Scientist: The target is a heme-degrading domain-containing protein from Erysipelotrichales: MDKNYLQYFHFSYTQEHLKQLEAIENELKFSHFDSQDALNLGLSVLDVLKQYQKDIIVQITREEDQAVIFQYMMDCKSQKNINYALLKRNTVLKTGHCSFWKLVSDVVENQSVEAIFADSNCMPVGGAFPIYVGENHVATLAVSGLHDGLDQELIVEALCQYLNKEVCEFTGKLF

The starting design is a 78-residue minibinder: RRRFDDFEDELDEDDDDENARLLRRLIRMQRHFRRRNGDVDSPAMRELSAIIRRLRNGRVGYIDVDFDDLYYIMKELA

Modelled complex:
Amino acid sequence: MDKNYLQYFHFSYTQEHLKQLEAIENELKFSHFDSQDALNLGLSVLDVLKQYQKDIIVQITREEDQAVIFQYMMDCKSQKNINYALLKRNTVLKTGHCSFWKLVSDVVENQSVEAIFADSNCMPVGGAFPIYVGENHVATLAVSGLHDGLDQELIVEALCQYLNKEVCEFTGKLF
Amino acid sequence: RRRFDDFEDELDEDDDDENARLLRRLIRMQRHFRRRNGDVDSPAMRELSAIIRRLRNGRVGYIDVDFDDLYYIMKELA
């Protein structure tokens, strides 16, 4: 694989950045999650998005039966972005972590760019986040439309707003 | 939102280095693919050409590019 492709994703991440993401994931767990939560969380994402001046799609999938239980697609997005959200979700399913965690983890582990992007069923960039109730991965929130670190930041801000929680700052470069 | 105001005010001065850098890298990526695989008419190559055209004519800047599209294009061209 040509290393020139890497320059759009080549950020320096450290073990501290990885720990920050894990702390964020641990803080942003739910006590319960149903379809009303999916609706309200999806609307929270769109509310926070008003700060960004860009269109996205938002998708929430219930993992028990893999049903999409919330989706909203803004005018400038298309089926491609739905497919990207699905690939980001697949990264979450594979790792149990948000999709941005996988990118940061691979960079910390000095994985080659070819290895990072080798799994055609995954998209290890920001924009998908597991919804846990206890230890159960009950749903996945995914977005597509911003830069990968900004998709992650959008999700984290929306979760903080919806859950009325605060998290540690991620201090790594977002785009 | 407010793109009309920004468009007329901008001359793209604040983003020129980023825009030029992104444009040059996308052109290099397209050239590299063509050297390895020939002139293939594929969805990924067509999308890359469209992004290059929009950046070159100034209708979009670096911040406006959908990076998930770029990620997907890179995967397909690799």

Where do they meet?

Colleague: All structures and binding outcomes here are computed predictions, not measurements. The binder's third helix lies across the target's Tyr5, Phe9, Tyr84, Phe117, Met123 and Val125. Acidic binder residues pair with the target's Lys77, Lys80 and Lys88, while the preceding binder loop reaches Lys54 and Phe175.

Scientist: What does arginine in place of Met74, in that third helix, do?

Colleague: Predicted affinity holds steady, so the starting design remains the running best. Methionine touches the target's Tyr5 and Phe9, and arginine touches Tyr5 and Phe117. Its long stem may substitute for methionine against these rings.

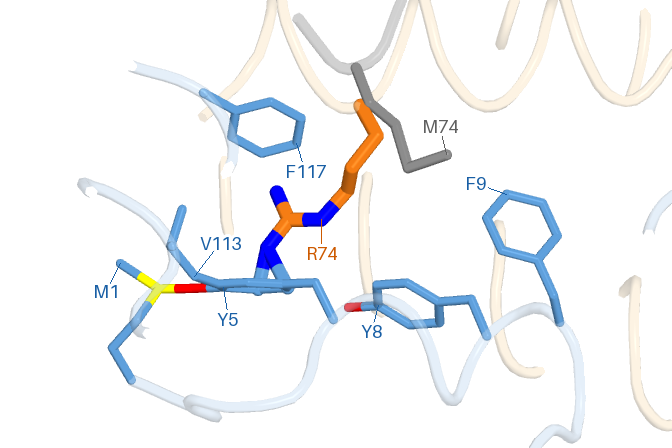
Arginine in place of Met74 near the target's Tyr5, Phe9 and Phe117, with the old side chain gray, the new one orange and target residues blue. Here and below, any dashes link polar atoms that lie close in one sampled model; the text goes by what most predictions agree on, which may be fewer bonds.

Scientist: And glutamate in place of Leu26, in the first helix?

Colleague: It is predicted to bind worse, with no reliable placement on the target. Leucine has no lasting target contact here, so the cause is unclear. A charge might disturb the binder's own packing.

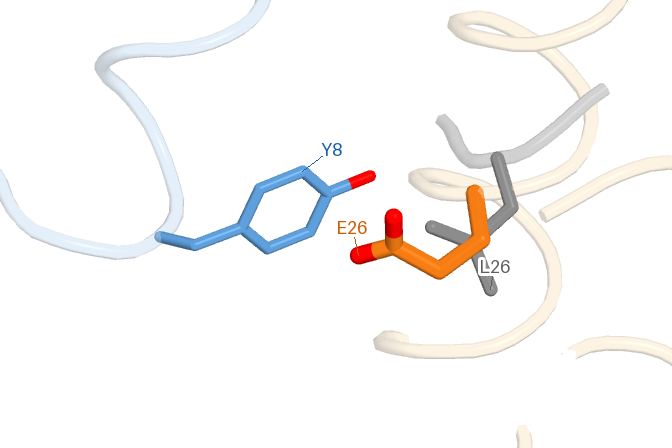
Glutamate in place of Leu26, overlaid on the earlier pose near the target's Tyr8.

Scientist: Further along that helix, what about glutamate in place of His32?

Colleague: The modelled interface is about as good, and the mutation is not kept. Histidine only grazes the target's Tyr5 and glutamate finds no steady partner, so little seems to be at stake.

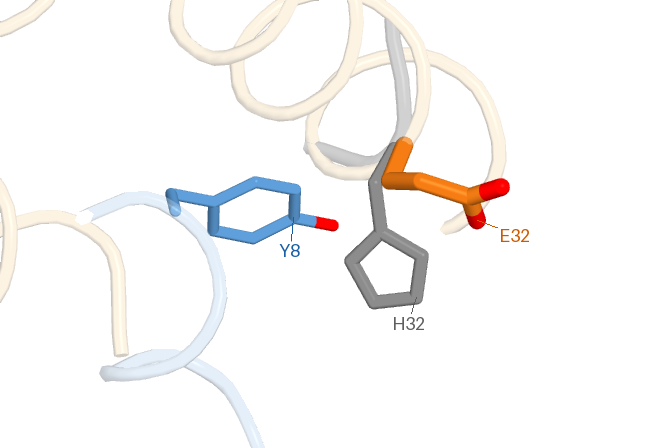
Glutamate in place of His32 near the target's Tyr8, with the old binder overlaid on the new pose.

Scientist: How does tryptophan in place of Asp66, just before the third helix, fare?

Colleague: Predicted affinity falls. Aspartate forms a salt bridge with the target's Lys77 and a hydrogen bond with Asn81. The variant's pose is uncertain, but a bulky, neutral ring probably suits this polar spot poorly.

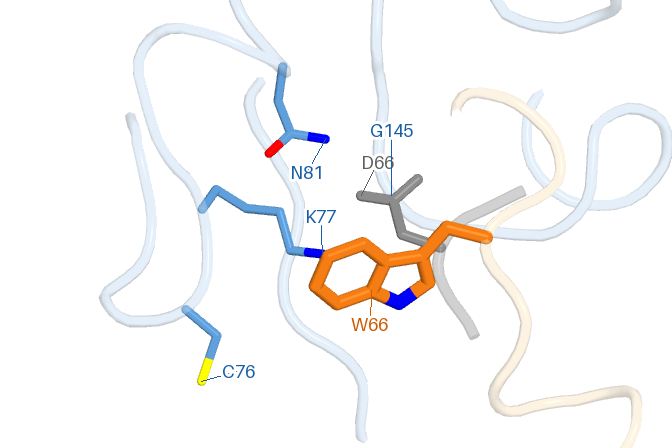
Tryptophan in place of Asp66 beside the target's Lys77 and Asn81.

Scientist: And tryptophan in place of Leu26?

Colleague: The modelled interface deteriorates, again without a dependable pose. Since both a charge and a large ring do poorly, I infer that leucine's size and greasiness help the first helix sit properly.

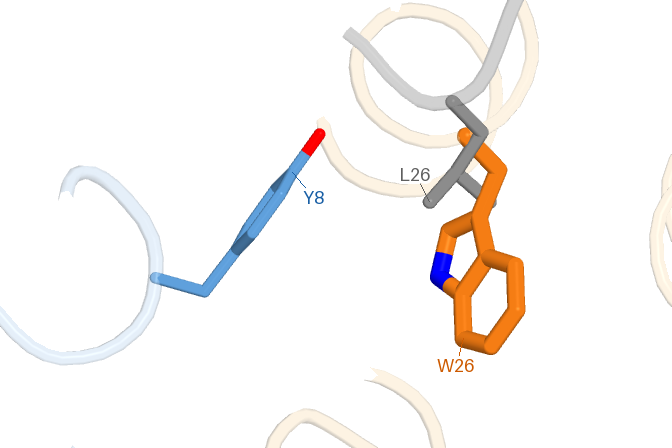
Tryptophan in place of Leu26, overlaid on the earlier pose near the target's Tyr8.

Scientist: What happens with methionine in place of Tyr71, in the third helix?

Colleague: Predicted affinity rises sharply, making this the running best. Tyrosine contacts the target's Phe9, Phe117, Met123, Pro124 and Val125, whereas methionine retains just Phe9 and Val125. The binder shifts, and its loop leaves Phe175. Its Arg25 gains the target's Phe9 and Tyr8 backbone, and its Arg36 reaches Glu114. A slimmer, flexible side chain may let the whole binder settle better.

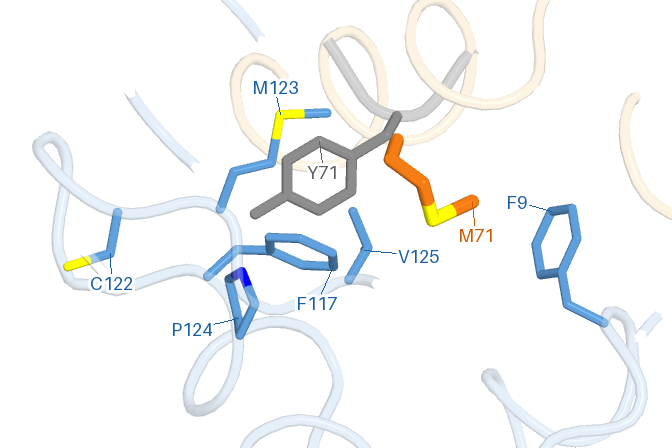
Methionine in place of Tyr71 among the target's Phe9, Phe117, Met123 and Val125.

Scientist: On that background, what about glutamate in place of Ile63, in the loop?

Colleague: This variant is predicted to bind better and becomes the running best. Isoleucine rests against the target's Lys54, while glutamate makes a backbone hydrogen bond with it. An acid may suit the lysine's surroundings, though no salt bridge appears. The binder's Phe67 also takes up contact with the target's His10 as Arg25 loses it.

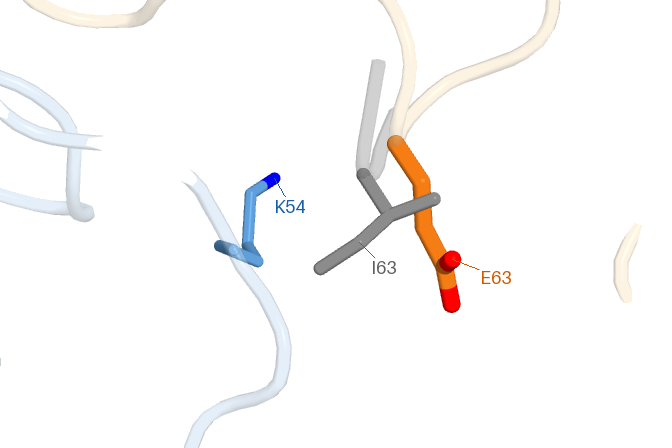
Glutamate in place of Ile63 beside the target's Lys54.

Scientist: And alanine in place of Met74?

Colleague: The modelled interface deteriorates. In this pose methionine nestles among the target's Leu6, Phe9, Val113 and Phe117, but alanine touches only Tyr5. The binder's Asp69 also loses its salt bridge to Lys80. Removing that hydrophobic packing probably costs something in this setting.

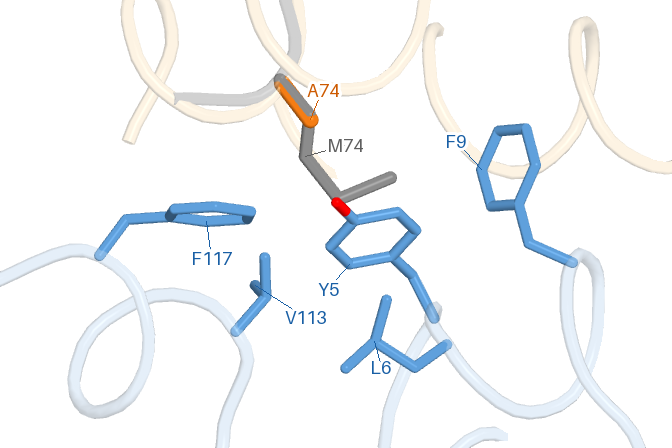
Alanine in place of Met74 near the target's Tyr5, Leu6, Phe9, Val113 and Phe117.

Scientist: Next door, what does tyrosine in place of Lys75 do?

Colleague: It is predicted to bind far worse. Lysine donates hydrogen bonds to the backbone of the target's Asp119, Ser120 and Cys122. Tyrosine still lies against Phe117 and Ser120 but hydrogen-bonds only to Ser120, and the pose moves. That loop's carbonyls seem to favor a flexible, positively charged donor.

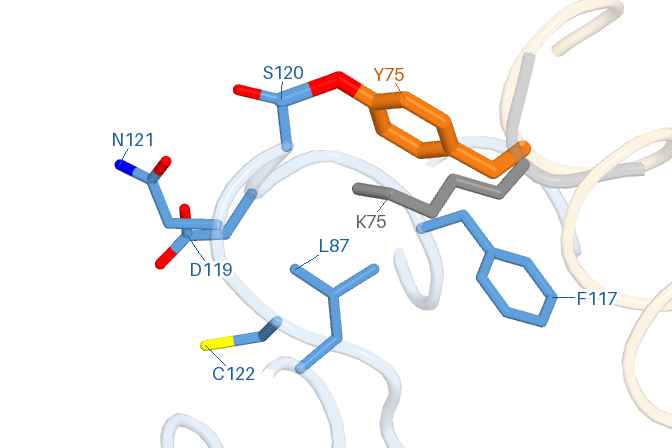
Tyrosine in place of Lys75 beside the target's Phe117, Asp119, Ser120 and Cys122.

Scientist: Suppose we combine arginine in place of Tyr62, glutamate in place of Asp66, tyrosine in place of Phe67 and alanine in place of Met74?

Colleague: The modelled interface improves, and all four mutations pass into the running best. The binder repositions. In its loop, Tyr62 only brushed the target's His147, while Arg62 forms a salt bridge with Asp148 and touches Phe175. Glu66 preserves the bonds to Lys77 and Asn81 and adds contact with Gly145.

At the start of the third helix, Tyr67 gives up the target's Phe9 and His10, keeps His147 and Asp148, and gains Val125, Gly149, Phe175 and a backbone-to-backbone hydrogen bond with Leu146. Ala74 trades methionine's packing for a backbone hydrogen bond to Tyr5, and the binder's Asp64 now pairs with Lys54. No single mutation can take the credit. Alanine was unfavorable alone, so its effect may depend on the pose, or the others may outweigh it.

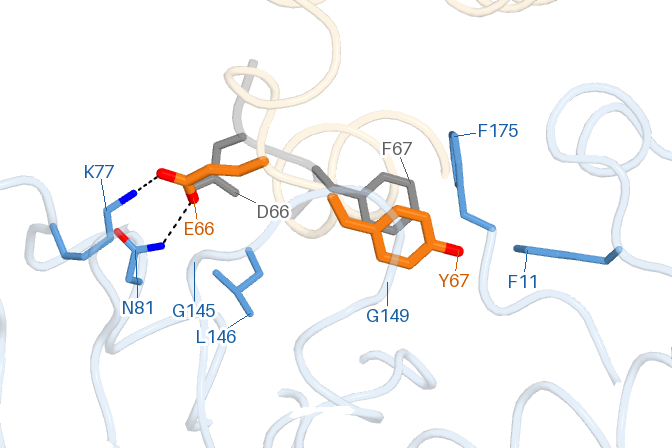
Tyrosine in place of Phe67 and glutamate in place of Asp66, near the target's Lys77, Asn81, Gly145, Leu146 and Phe175.

Scientist: Back in the first helix, what about alanine in place of Arg25?

Colleague: Predicted affinity hardly moves, and arginine stays. It hydrogen-bonds to the target's Tyr8 backbone and leans on Tyr8, His10 and Phe175, while alanine just skims Tyr8. New contacts, including the binder's Met71 with the target's Phe117, may compensate.

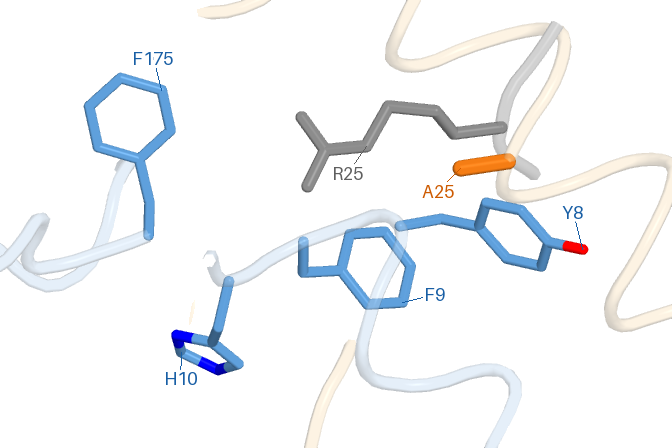
Alanine in place of Arg25 near the target's Tyr8, His10 and Phe175.

Scientist: And glutamate in place of Arg25?

Colleague: It is predicted to bind about equally well, leaving the running best unchanged. Glutamate retains only the packing against the target's Tyr8. With both truncation and charge reversal tolerated, arginine's contacts look dispensable.

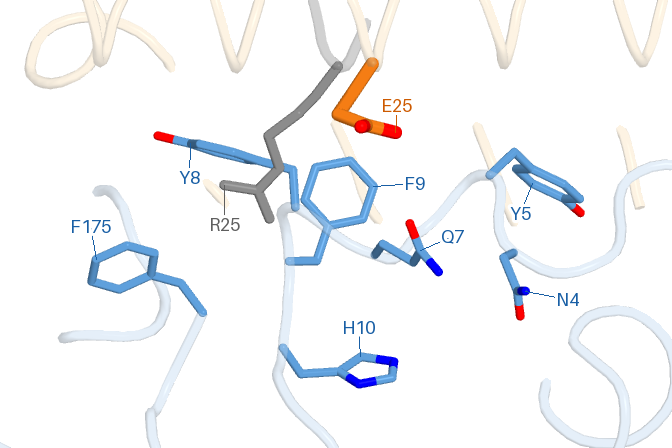
Glutamate in place of Arg25 near the target's Tyr8, Phe9 and His10.

Scientist: How does lysine in place of Ala74 turn out?

Colleague: Predicted affinity falls. Lysine exchanges the backbone bond to Tyr5 for contact with the target's Phe9, Phe11 and Phe117. The binder's Met71 loses Phe11, its Ala78 loses Phe117, and its Arg36 loses the salt bridge to Glu114. Arginine was tolerated here in the starting design, so charge alone is an unlikely explanation. In this pose, a long side chain may displace its neighbors.

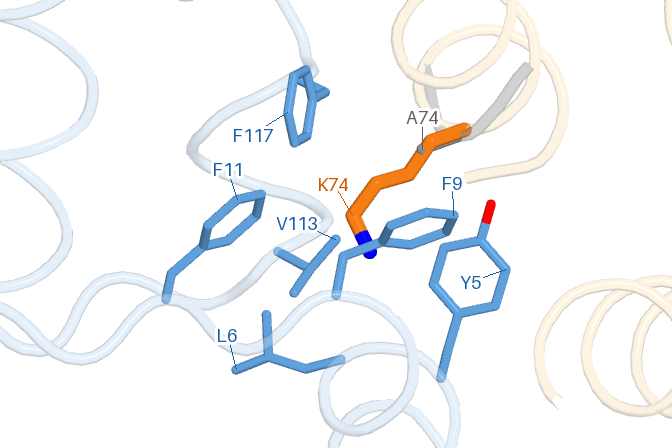
Lysine in place of Ala74 among the target's Tyr5, Phe9, Phe11 and Phe117.

Scientist: What about glutamate in place of Asp14, in an early loop?

Colleague: The modelled interface is essentially unchanged, so aspartate stays. Neither acid makes steady contact with the target.

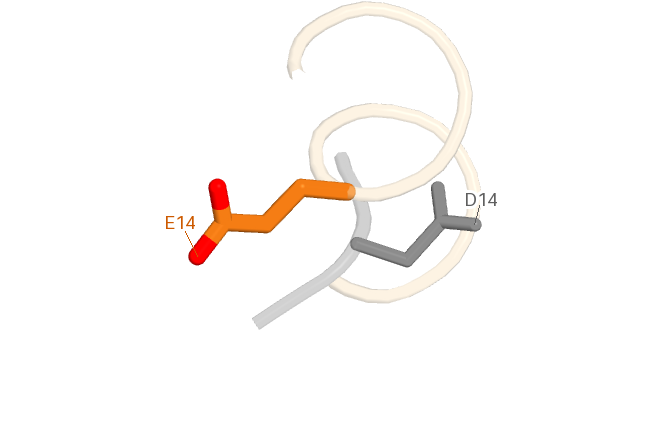
Glutamate in place of Asp14, with no target residue close enough to draw.

Scientist: And arginine in place of Lys75?

Colleague: Predicted affinity stays level, and lysine is retained. Arginine keeps the packing on the target's Phe117 and Ser120 and the bonds to the Ser120 and Cys122 backbone, missing only Asp119. That fits a preference for a positive donor.

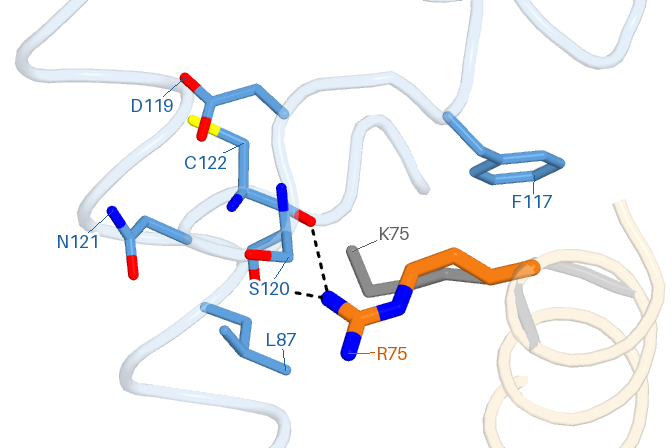
Arginine in place of Lys75 beside the target's Asp119, Ser120 and Cys122.

Scientist: What if we combine tyrosine in place of Leu26, glutamine in place of Asp69, serine in place of Tyr72 and valine in place of Ala78?

Colleague: The modelled interface deteriorates badly, and no trustworthy pose emerges. In the running best, Leu26 touches the target's Phe9, Asp69 bonds to Lys80 and Tyr84, and Tyr72 covers Tyr84, Leu87 and Met123. The terminal Ala78 contacts Tyr5, Val113 and Phe117. Lost charge, lost aromatic packing or added bulk could each contribute, but their effects cannot be separated.

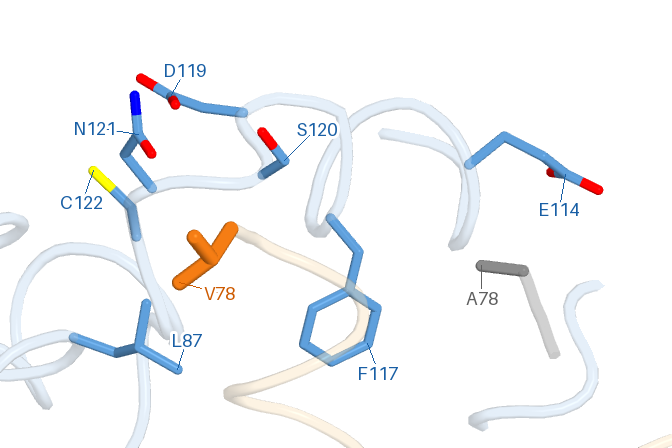
Valine in place of Ala78, overlaid on the earlier pose near the target's Glu114 and Phe117.

Scientist: Which design is best overall?

Colleague: The one carrying Arg62, Glu63, Glu66, Tyr67, Met71 and Ala74. It has a confidently modelled interface and is predicted to bind far better than the start: RRRFDDFEDELDEDDDDENARLLRRLIRMQRHFRRRNGDVDSPAMRELSAIIRRLRNGRVGREDVEYDDLMYIAKELA

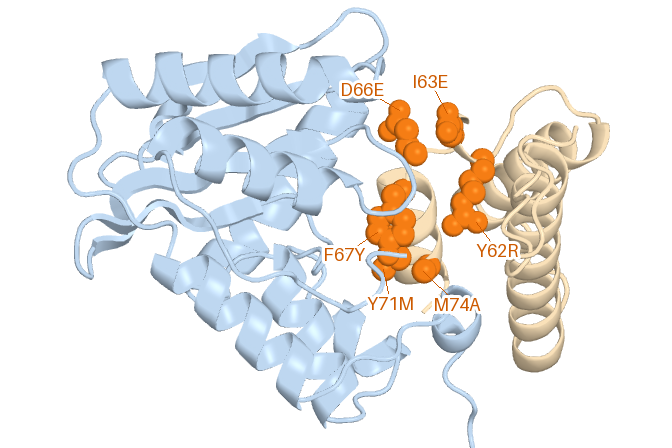
The final complex, with the target pale blue, the binder pale orange and side chains that differ from the start as orange spheres.

Scientist: So what does this target want from a binder?

Colleague: The predictions favor an interface carried by the third helix and the loop before it. They prefer methionine to tyrosine at binder position 71, lysine or arginine at 75 for the target's backbone carbonyls, and leucine at 26. Acids suit 63, near Lys54, and 66, facing Lys77.

Arg62, Tyr67 and Ala74 are supported only as part of a combination, and the preferred size at 74 seems to depend on its surroundings. Asp68, Asp69 and Tyr72 hold the target's Lys88, Lys80 and Tyr84 region, though none is tested alone. Positions 14, 25 and 32 tolerate the changes tried. The predictions disfavor glutamate or tryptophan at 26, tryptophan at 66, tyrosine at 75 and, in the final pose, lysine at 74.